# Side-chain changes in a minibinder against a CENP-V/GFA domain protein

The target, a CENP-V/GFA domain-containing protein from Pseudomonadota: MLAHCQCGALKASVADDAQPTTVLCHCDDCQRRSGSPFGVIAYFAKEAVTVSGEAREYRRGSYSGTALTNGFCPHCGSSVYVLLEKSPALIGVPVGAFADPAFPAPVRAVWEQHRHPWVRTPDGIPTFARGTDGK

The starting design, an 87-residue minibinder: GKSKEERIKEYKKVGKELRKEIKEAQGNSPVQEQMAETLKDMTHDEKLFEEAKKLAKEAIEVLKKPKTEENDKKAKKLIDKLQRVHV

Modelled complex:
């Protein structure tokens, strides 16, 4: 599987047998990062993903109190990977960077309390008002 | 039954116990430290909590084994799964 920024310079190459854990998040930081009413990130083992090309990183606090790092293309601005201080064995790839309508659907939705009322989450998945730990 | 608040307190107590067992199962190692850090904030969801508890107990058994390349690979896979429960 290949994810890349709009211009193609920053890439995340994912091993074909890697299994994503796809999470839909309504929090306002995911909204601001994506430019959409929600963000969708696929999490992989770090070893399954090879990042290539030039990236710039933006580090911020999260609602859980741990840092989040957004890796983006300095040329076109697209977010291509996310690092979580709390989950250092994982790397996140925004699902949109794959541009693949067959990509695996979210297994849970978090921060439902910030969901836009016209946005529907997939039926049959767990939803959380905030993070899975109540934060 | 138990209130949600009582269940969350129980989950935190279980997380504390599992972190202690992980630290006792193996000395200072990057794998042990990552597992212990992941268990600091247990999920409040009962289904995810039960999955995390199962994974942590499996990890403790692997950490008690001799440090070999095979056992280190098993422990890394368990860390990956445990962290996925919490994203």

The site on the target combined strand residues, including Tyr43, Leu90 and Arg108, with loops around Ala89 and from Phe128 to Lys135. The binder's fourth helix and C-terminus met the strands and the Ala89 loop. Its loop from Asp41 to Asp45 lay against the target's C-terminal stretch, and Leu48, in its third helix, rested on target Arg108.

All structures and binding effects described here were computed, and none was measured. Each variant made one change to the template, meaning the best design up to that point, and was compared with it.

## Thr43Tyr

Thr43Tyr was predicted to be strongly deleterious. In the binder's loop, threonine had rested against target Thr132 and hydrogen-bonded to its backbone. The tyrosine variant could not be placed reliably on the target, so its contacts were unknown. A large ring may have been too much for this loop to accommodate.

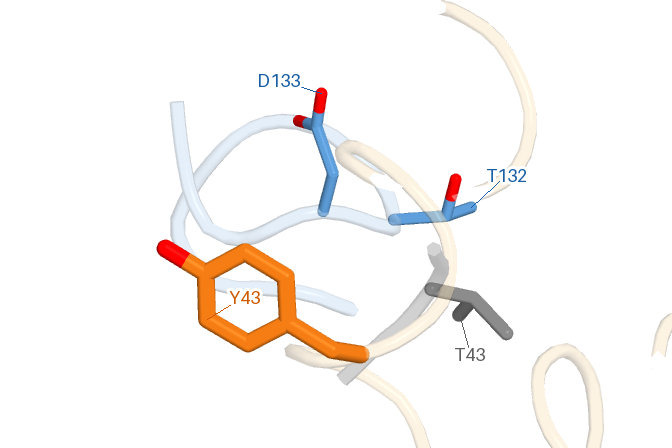
Thr43Tyr superimposed on the template's pose, with the old side chain in gray, the new one in orange, and target Thr132 and Asp133 in blue. These views use one predicted model apiece and draw its polar contacts as dashes; the text goes by what most predictions agree on, which may be fewer bonds.

## Ile79Leu

With Ile79Leu, the modelled interface improved. Isoleucine in the fourth helix had only grazed target Ala89, whereas leucine packed against it. Binder His44 also gained contact with target Gly134, and binder Asp80 with target Ala45. Leucine branches farther from the backbone and generally suits helices better, which may have helped it reach the small alanine side chain. This variant became the template.

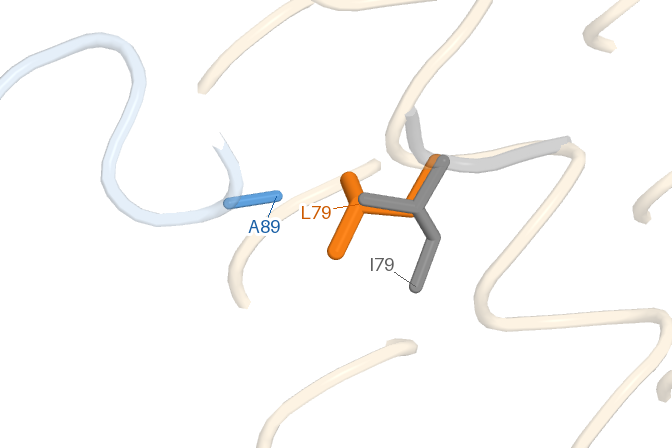
Ile79Leu beside target Ala89.

## Arg84Met

The Arg84Met change was predicted to be beneficial. From the fourth helix, arginine had hydrogen-bonded to target Thr21 and the backbones of Gln19 and Tyr43, while lying against Thr21, Phe44 and Leu90. Methionine gave up those bonds and settled against target Tyr43, Phe44 and Leu90, keeping the backbone hydrogen bond to Arg108. A flexible, nonpolar chain probably suited this hydrophobic patch better than a charged one.

Elsewhere, target Glu47 formed a salt bridge with binder Lys76 and came close to the like-charged binder Asp80, while binder Asp41 lost its bridge to target Lys86. Met84 was carried forward with Leu79.

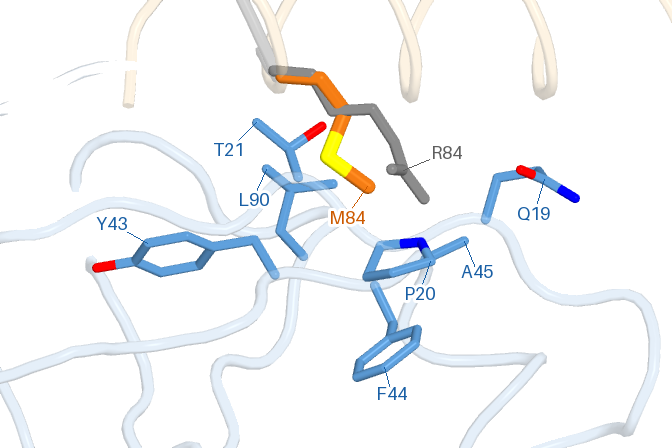
Arg84Met among target Gln19, Thr21, Tyr43, Phe44 and Leu90.

## Leu48Phe

Leu48Phe made the modelled interface deteriorate sharply. Leucine in the third helix had touched target Arg108 and Thr132, and phenylalanine added Phe128 to these. In the adjoining binder loop, however, His44 lost its backbone hydrogen bond with target Thr132, Thr43 lost its packing on that residue, and Asp41 no longer rested on target Asp133. Binder Val87 gained a backbone bond to target Thr132, but the larger ring seemed to cost more in the loop than it earned elsewhere.

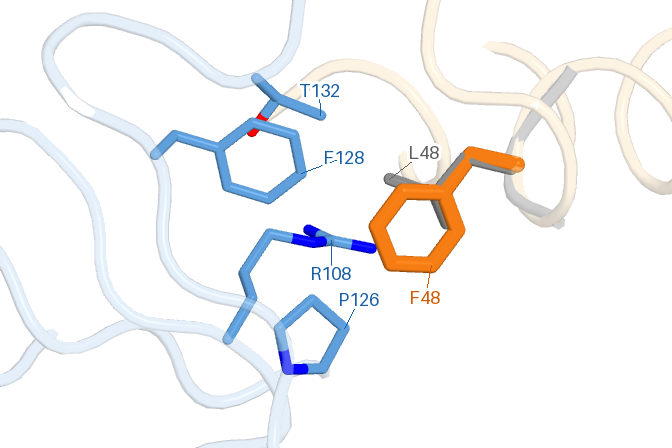
Leu48Phe with target Arg108, Pro126, Phe128 and Thr132.

## Gln83Val

In the fourth helix, Gln83Val was predicted to be deleterious. Glutamine had lain across target Ser87, Ala89 and Leu90 and hydrogen-bonded to the Ala89 backbone. Valine, short and nonpolar, kept only the Ser87 and Leu90 contacts. Binder Gln34, Leu48 and Leu79 also lost their packing on target Pro88, Thr132 and Ala89, respectively, although binder Asp41 regained its bridge to target Lys86. The glutamine may therefore have helped seat its neighbours.

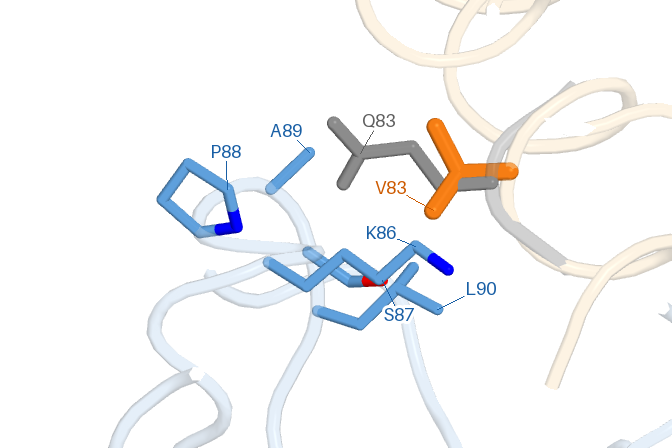
Gln83Val against the target segment from Lys86 to Leu90.

## Met84Tyr

For Met84Tyr, the predicted effect was strongly deleterious. Methionine had fitted against target Tyr43, Phe44 and Leu90, but tyrosine gave no dependable model of the complex. One possible reading is that a rigid, hydroxyl-tipped ring could not adapt to this patch as a flexible chain did.

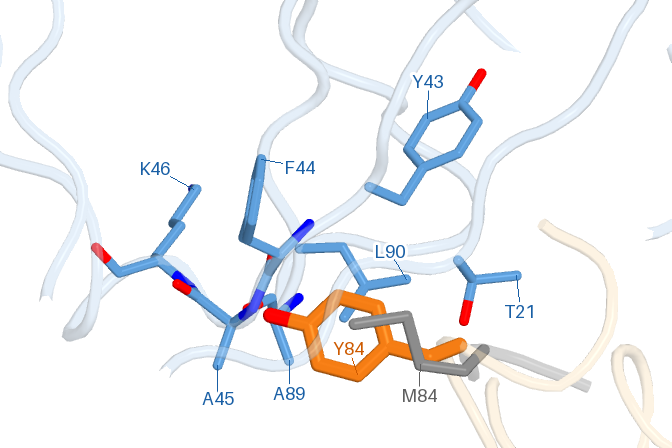
Met84Tyr overlaid on the template's pose, near target Thr21, Tyr43, Phe44 and Leu90.

## Asp45Arg

The charge reversal Asp45Arg was predicted to be highly deleterious. Aspartate in the binder's loop had leaned on target Phe128, and with arginine the binding arrangement became uncertain. The old contact did not explain so large an effect, which could have reflected size, charge or loop shape.

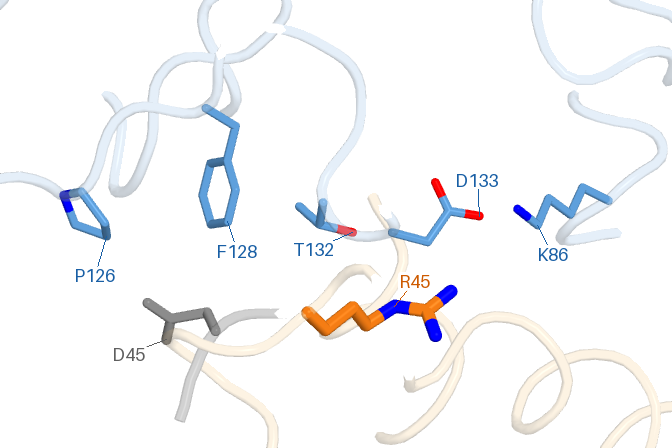
Asp45Arg placed on the template's pose, with target Lys86, Phe128, Thr132 and Asp133.

## Leu48Gln

After Leu48Gln, the modelled interface deteriorated. Where leucine had packed against target Arg108 and Thr132, glutamine only brushed these residues, Pro126 and Phe128. Binder Thr43 also lost both its hydrogen bond and its packing with target Thr132. Together with the phenylalanine variant, this suggested that position 48 needed a medium-sized nonpolar side chain to keep the nearby loop in place.

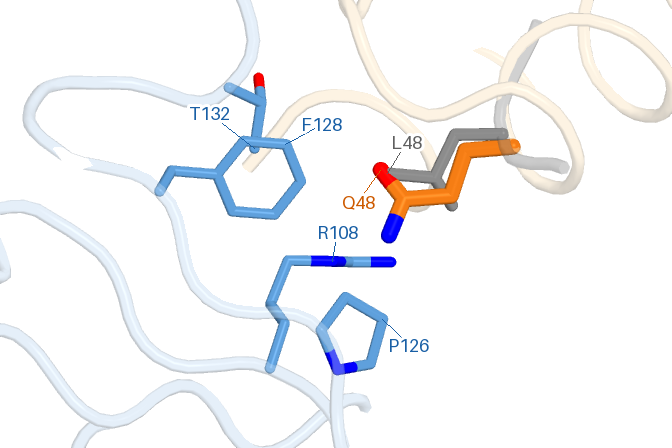
Leu48Gln near target Arg108, Pro126, Phe128 and Thr132.

## His44Arg

His44Arg, in the binder's loop, was predicted to be deleterious. Arginine retained histidine's hydrogen bonds to the backbones of target Thr132 and Asp133, along with its packing on Asp133. It also reached target Gly134, and binder Asp41 gained a salt bridge with target Lys86. These contacts did not account for the outcome, a reminder that added contacts need not make a better design.

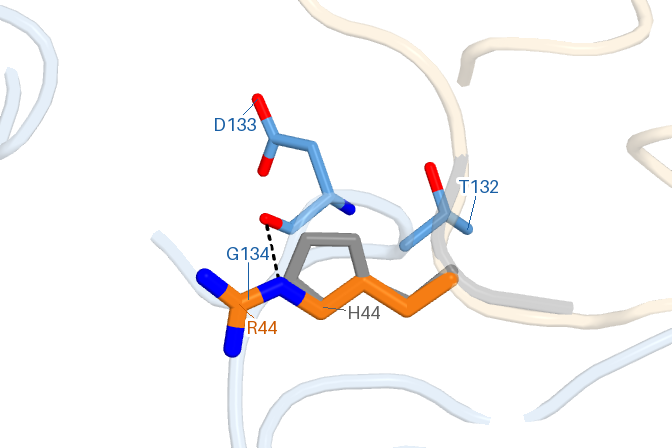
His44Arg alongside target Thr132, Asp133 and Gly134.

## Thr43Ile

With Thr43Ile, the modelled interface deteriorated greatly. Threonine's hydrogen bond and packing with target Thr132 disappeared, and isoleucine found no lasting partner. Binder Leu48 also traded target Thr132 for Phe128. Like tyrosine, isoleucine is larger than threonine, so extra bulk in the loop was a plausible cause.

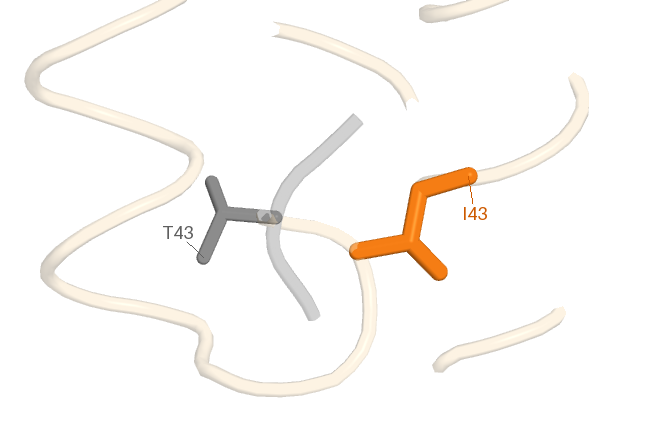
Thr43Ile with the template overlaid on the variant's pose and no target residue near enough to draw.

## Met42Gln

The loop change Met42Gln was predicted to be deleterious. Both side chains made only marginal contact with target Asp133, and the differences appeared in their neighbours. Binder Asp41 left target Asp133 and Lys135 for a salt bridge with Lys86, and binder Thr43 stopped packing on target Thr132. Methionine may have contributed indirectly, by supporting the loop's shape.

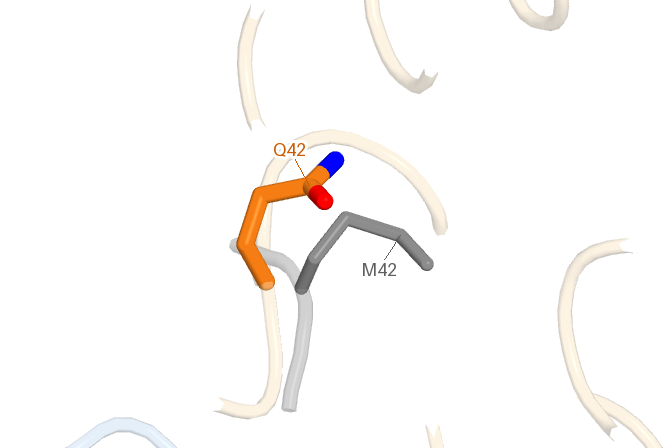
Met42Gln, with no target residue within drawing range.

## Val87Glu

At the binder's C-terminus, Val87Glu was predicted to be severely deleterious. Valine had sat against target Tyr43 while its backbone hydrogen-bonded to target Arg108. No trustworthy placement emerged for the glutamate variant. A carboxylate is costly to remove from water and was probably a poor partner for the aromatic ring, even with an arginine nearby.

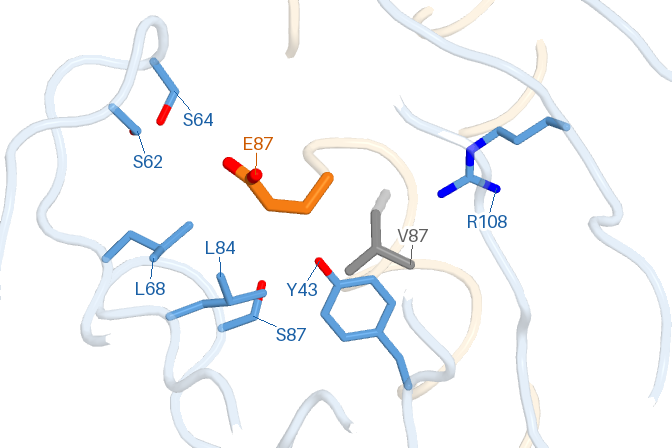
Val87Glu with surrounding target residues, including Tyr43, Leu84, Ser87 and Arg108.

## Gln83Asn

Gln83Asn caused the modelled interface to deteriorate markedly. Asparagine still touched target Ser87 and Leu90 but lost glutamine's packing and hydrogen bond with Ala89. Binder Leu79 lost that alanine too, while binder Met84 picked up target Thr21. Asparagine carries the same amide on a chain one carbon shorter, so reach appeared to matter as well as polarity.

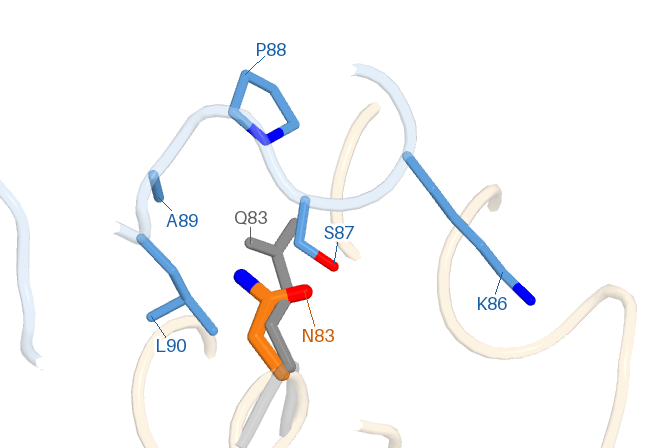
Gln83Asn beside target Ser87, Ala89 and Leu90.

## Thr43Pro

With Thr43Pro, the modelled interface improved. Proline only skimmed target Thr132 and lacked threonine's hydrogen bond, while binder Leu48 shifted from target Thr132 to Phe128. Isoleucine had produced much the same pattern with the opposite outcome, so contacts alone did not explain the gain. Proline is compact and restricts the backbone, and it may have held the loop in a suitable shape. Pro43 joined Leu79 and Met84 in the template.

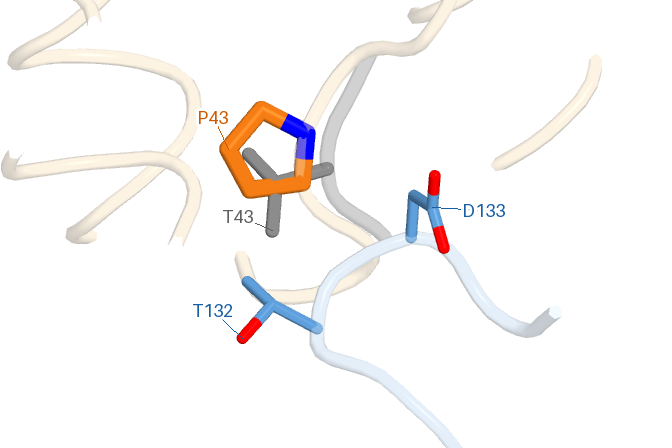
Thr43Pro next to target Thr132 and Asp133.

## Met84Thr

Met84Thr was predicted to be strongly deleterious. Threonine touched target Thr21 and Leu90 and kept the backbone bond to Arg108, but lost methionine's contacts with Tyr43 and Phe44. Binder Val85 lost its own backbone bond to target Arg108, and binder Gln34 and His44 lost some packing, although Leu48 regained target Thr132. The short, polar side chain seemed unable to cover the aromatic patch.

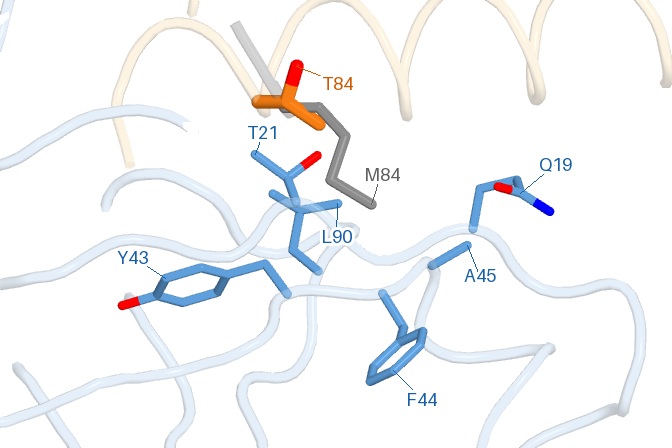
Met84Thr among target Thr21, Tyr43, Phe44 and Leu90.

## Gln83Ile

Following Gln83Ile, the modelled interface deteriorated steeply. Of glutamine's partners on the target, isoleucine kept only Leu90, and the hydrogen bond to Ala89 was gone. Binder Gln34, Leu79 and Val85 lost their contacts with target Pro88, Ala89 and Arg108, respectively, while binder Met84 gained target Thr21. All three replacements at position 83 had removed the Ala89 bond, which pointed to it as an anchor for this part of the helix.

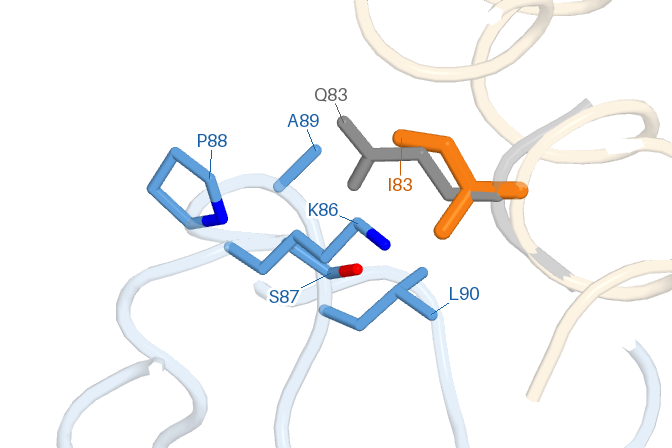
Gln83Ile facing target residues Lys86 through Leu90.

## Asp80Glu

Asp80Glu was predicted to be neutral. Either acid in this fourth-helix position rested on target Ala45 and lay near the like-charged target Glu47. Binder Asp41 gained packing with target Lys135, but the extra carbon apparently altered neither the local fit nor the likely repulsion. The template kept Asp80.

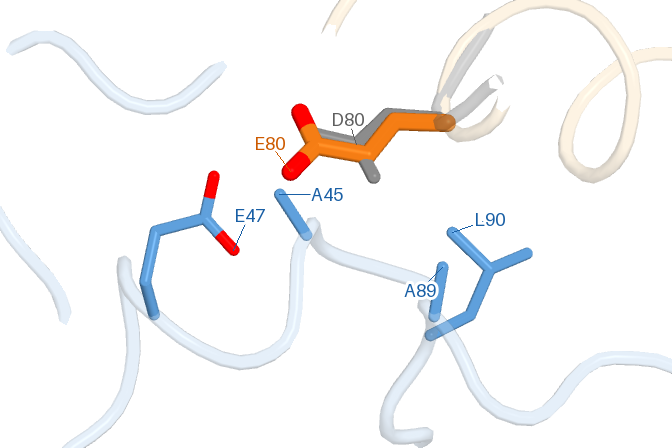
Asp80Glu with target Ala45, Glu47, Ala89 and Leu90.

## Thr43Pro/Ile79Leu/Arg84Met

The best design overall: GKSKEERIKEYKKVGKELRKEIKEAQGNSPVQEQMAETLKDMPHDEKLFEEAKKLAKEAIEVLKKPKTEENDKKAKKLLDKLQMVHV

This design carried Thr43Pro/Ile79Leu/Arg84Met. Its interface was modelled with confidence and was greatly improved over that of the starting design.

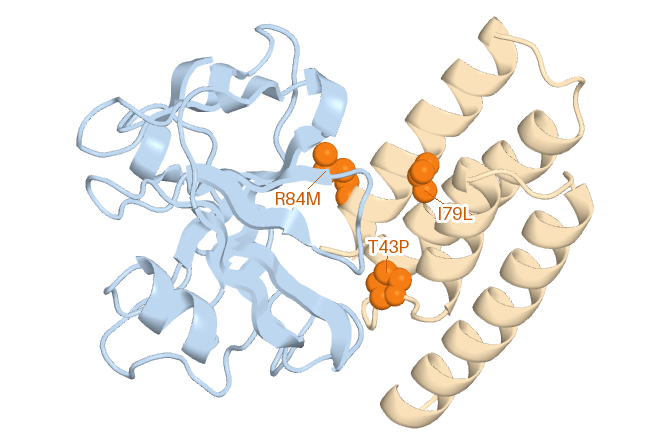
The whole complex, with the target in pale blue, the binder in pale orange and the Thr43Pro/Ile79Leu/Arg84Met side chains as orange spheres.

## What the target wanted from a binder

Along the binder's fourth helix, the predictions favored a flexible, nonpolar methionine at position 84 against target Tyr43, Phe44 and Leu90. They favored glutamine at 83, long enough to hydrogen-bond to the target's Ala89 backbone, and leucine at 79 to pack on the same residue. Binder Val87 supplied a small nonpolar partner for target Tyr43, and the backbone at binder positions 84, 85 and 87 engaged target Arg108. Binder Lys76 paired with target Glu47, while either acid served at position 80.

Against the target's C-terminal stretch, the predictions favored a binder loop with Met42, a compact proline at 43, His44 bonded to the target backbone, and Asp45 on target Phe128. Binder Asp41 bridged target Lys86 and Lys135, and the medium-sized binder Leu48 covered target Arg108 and Phe128.

The changes to avoid, by these predictions, were added bulk at binder position 43, a large ring or a polar replacement at 48 or 84, shorter or nonpolar side chains at 83, glutamine at 42, arginine at 44 or 45, and glutamate at 87.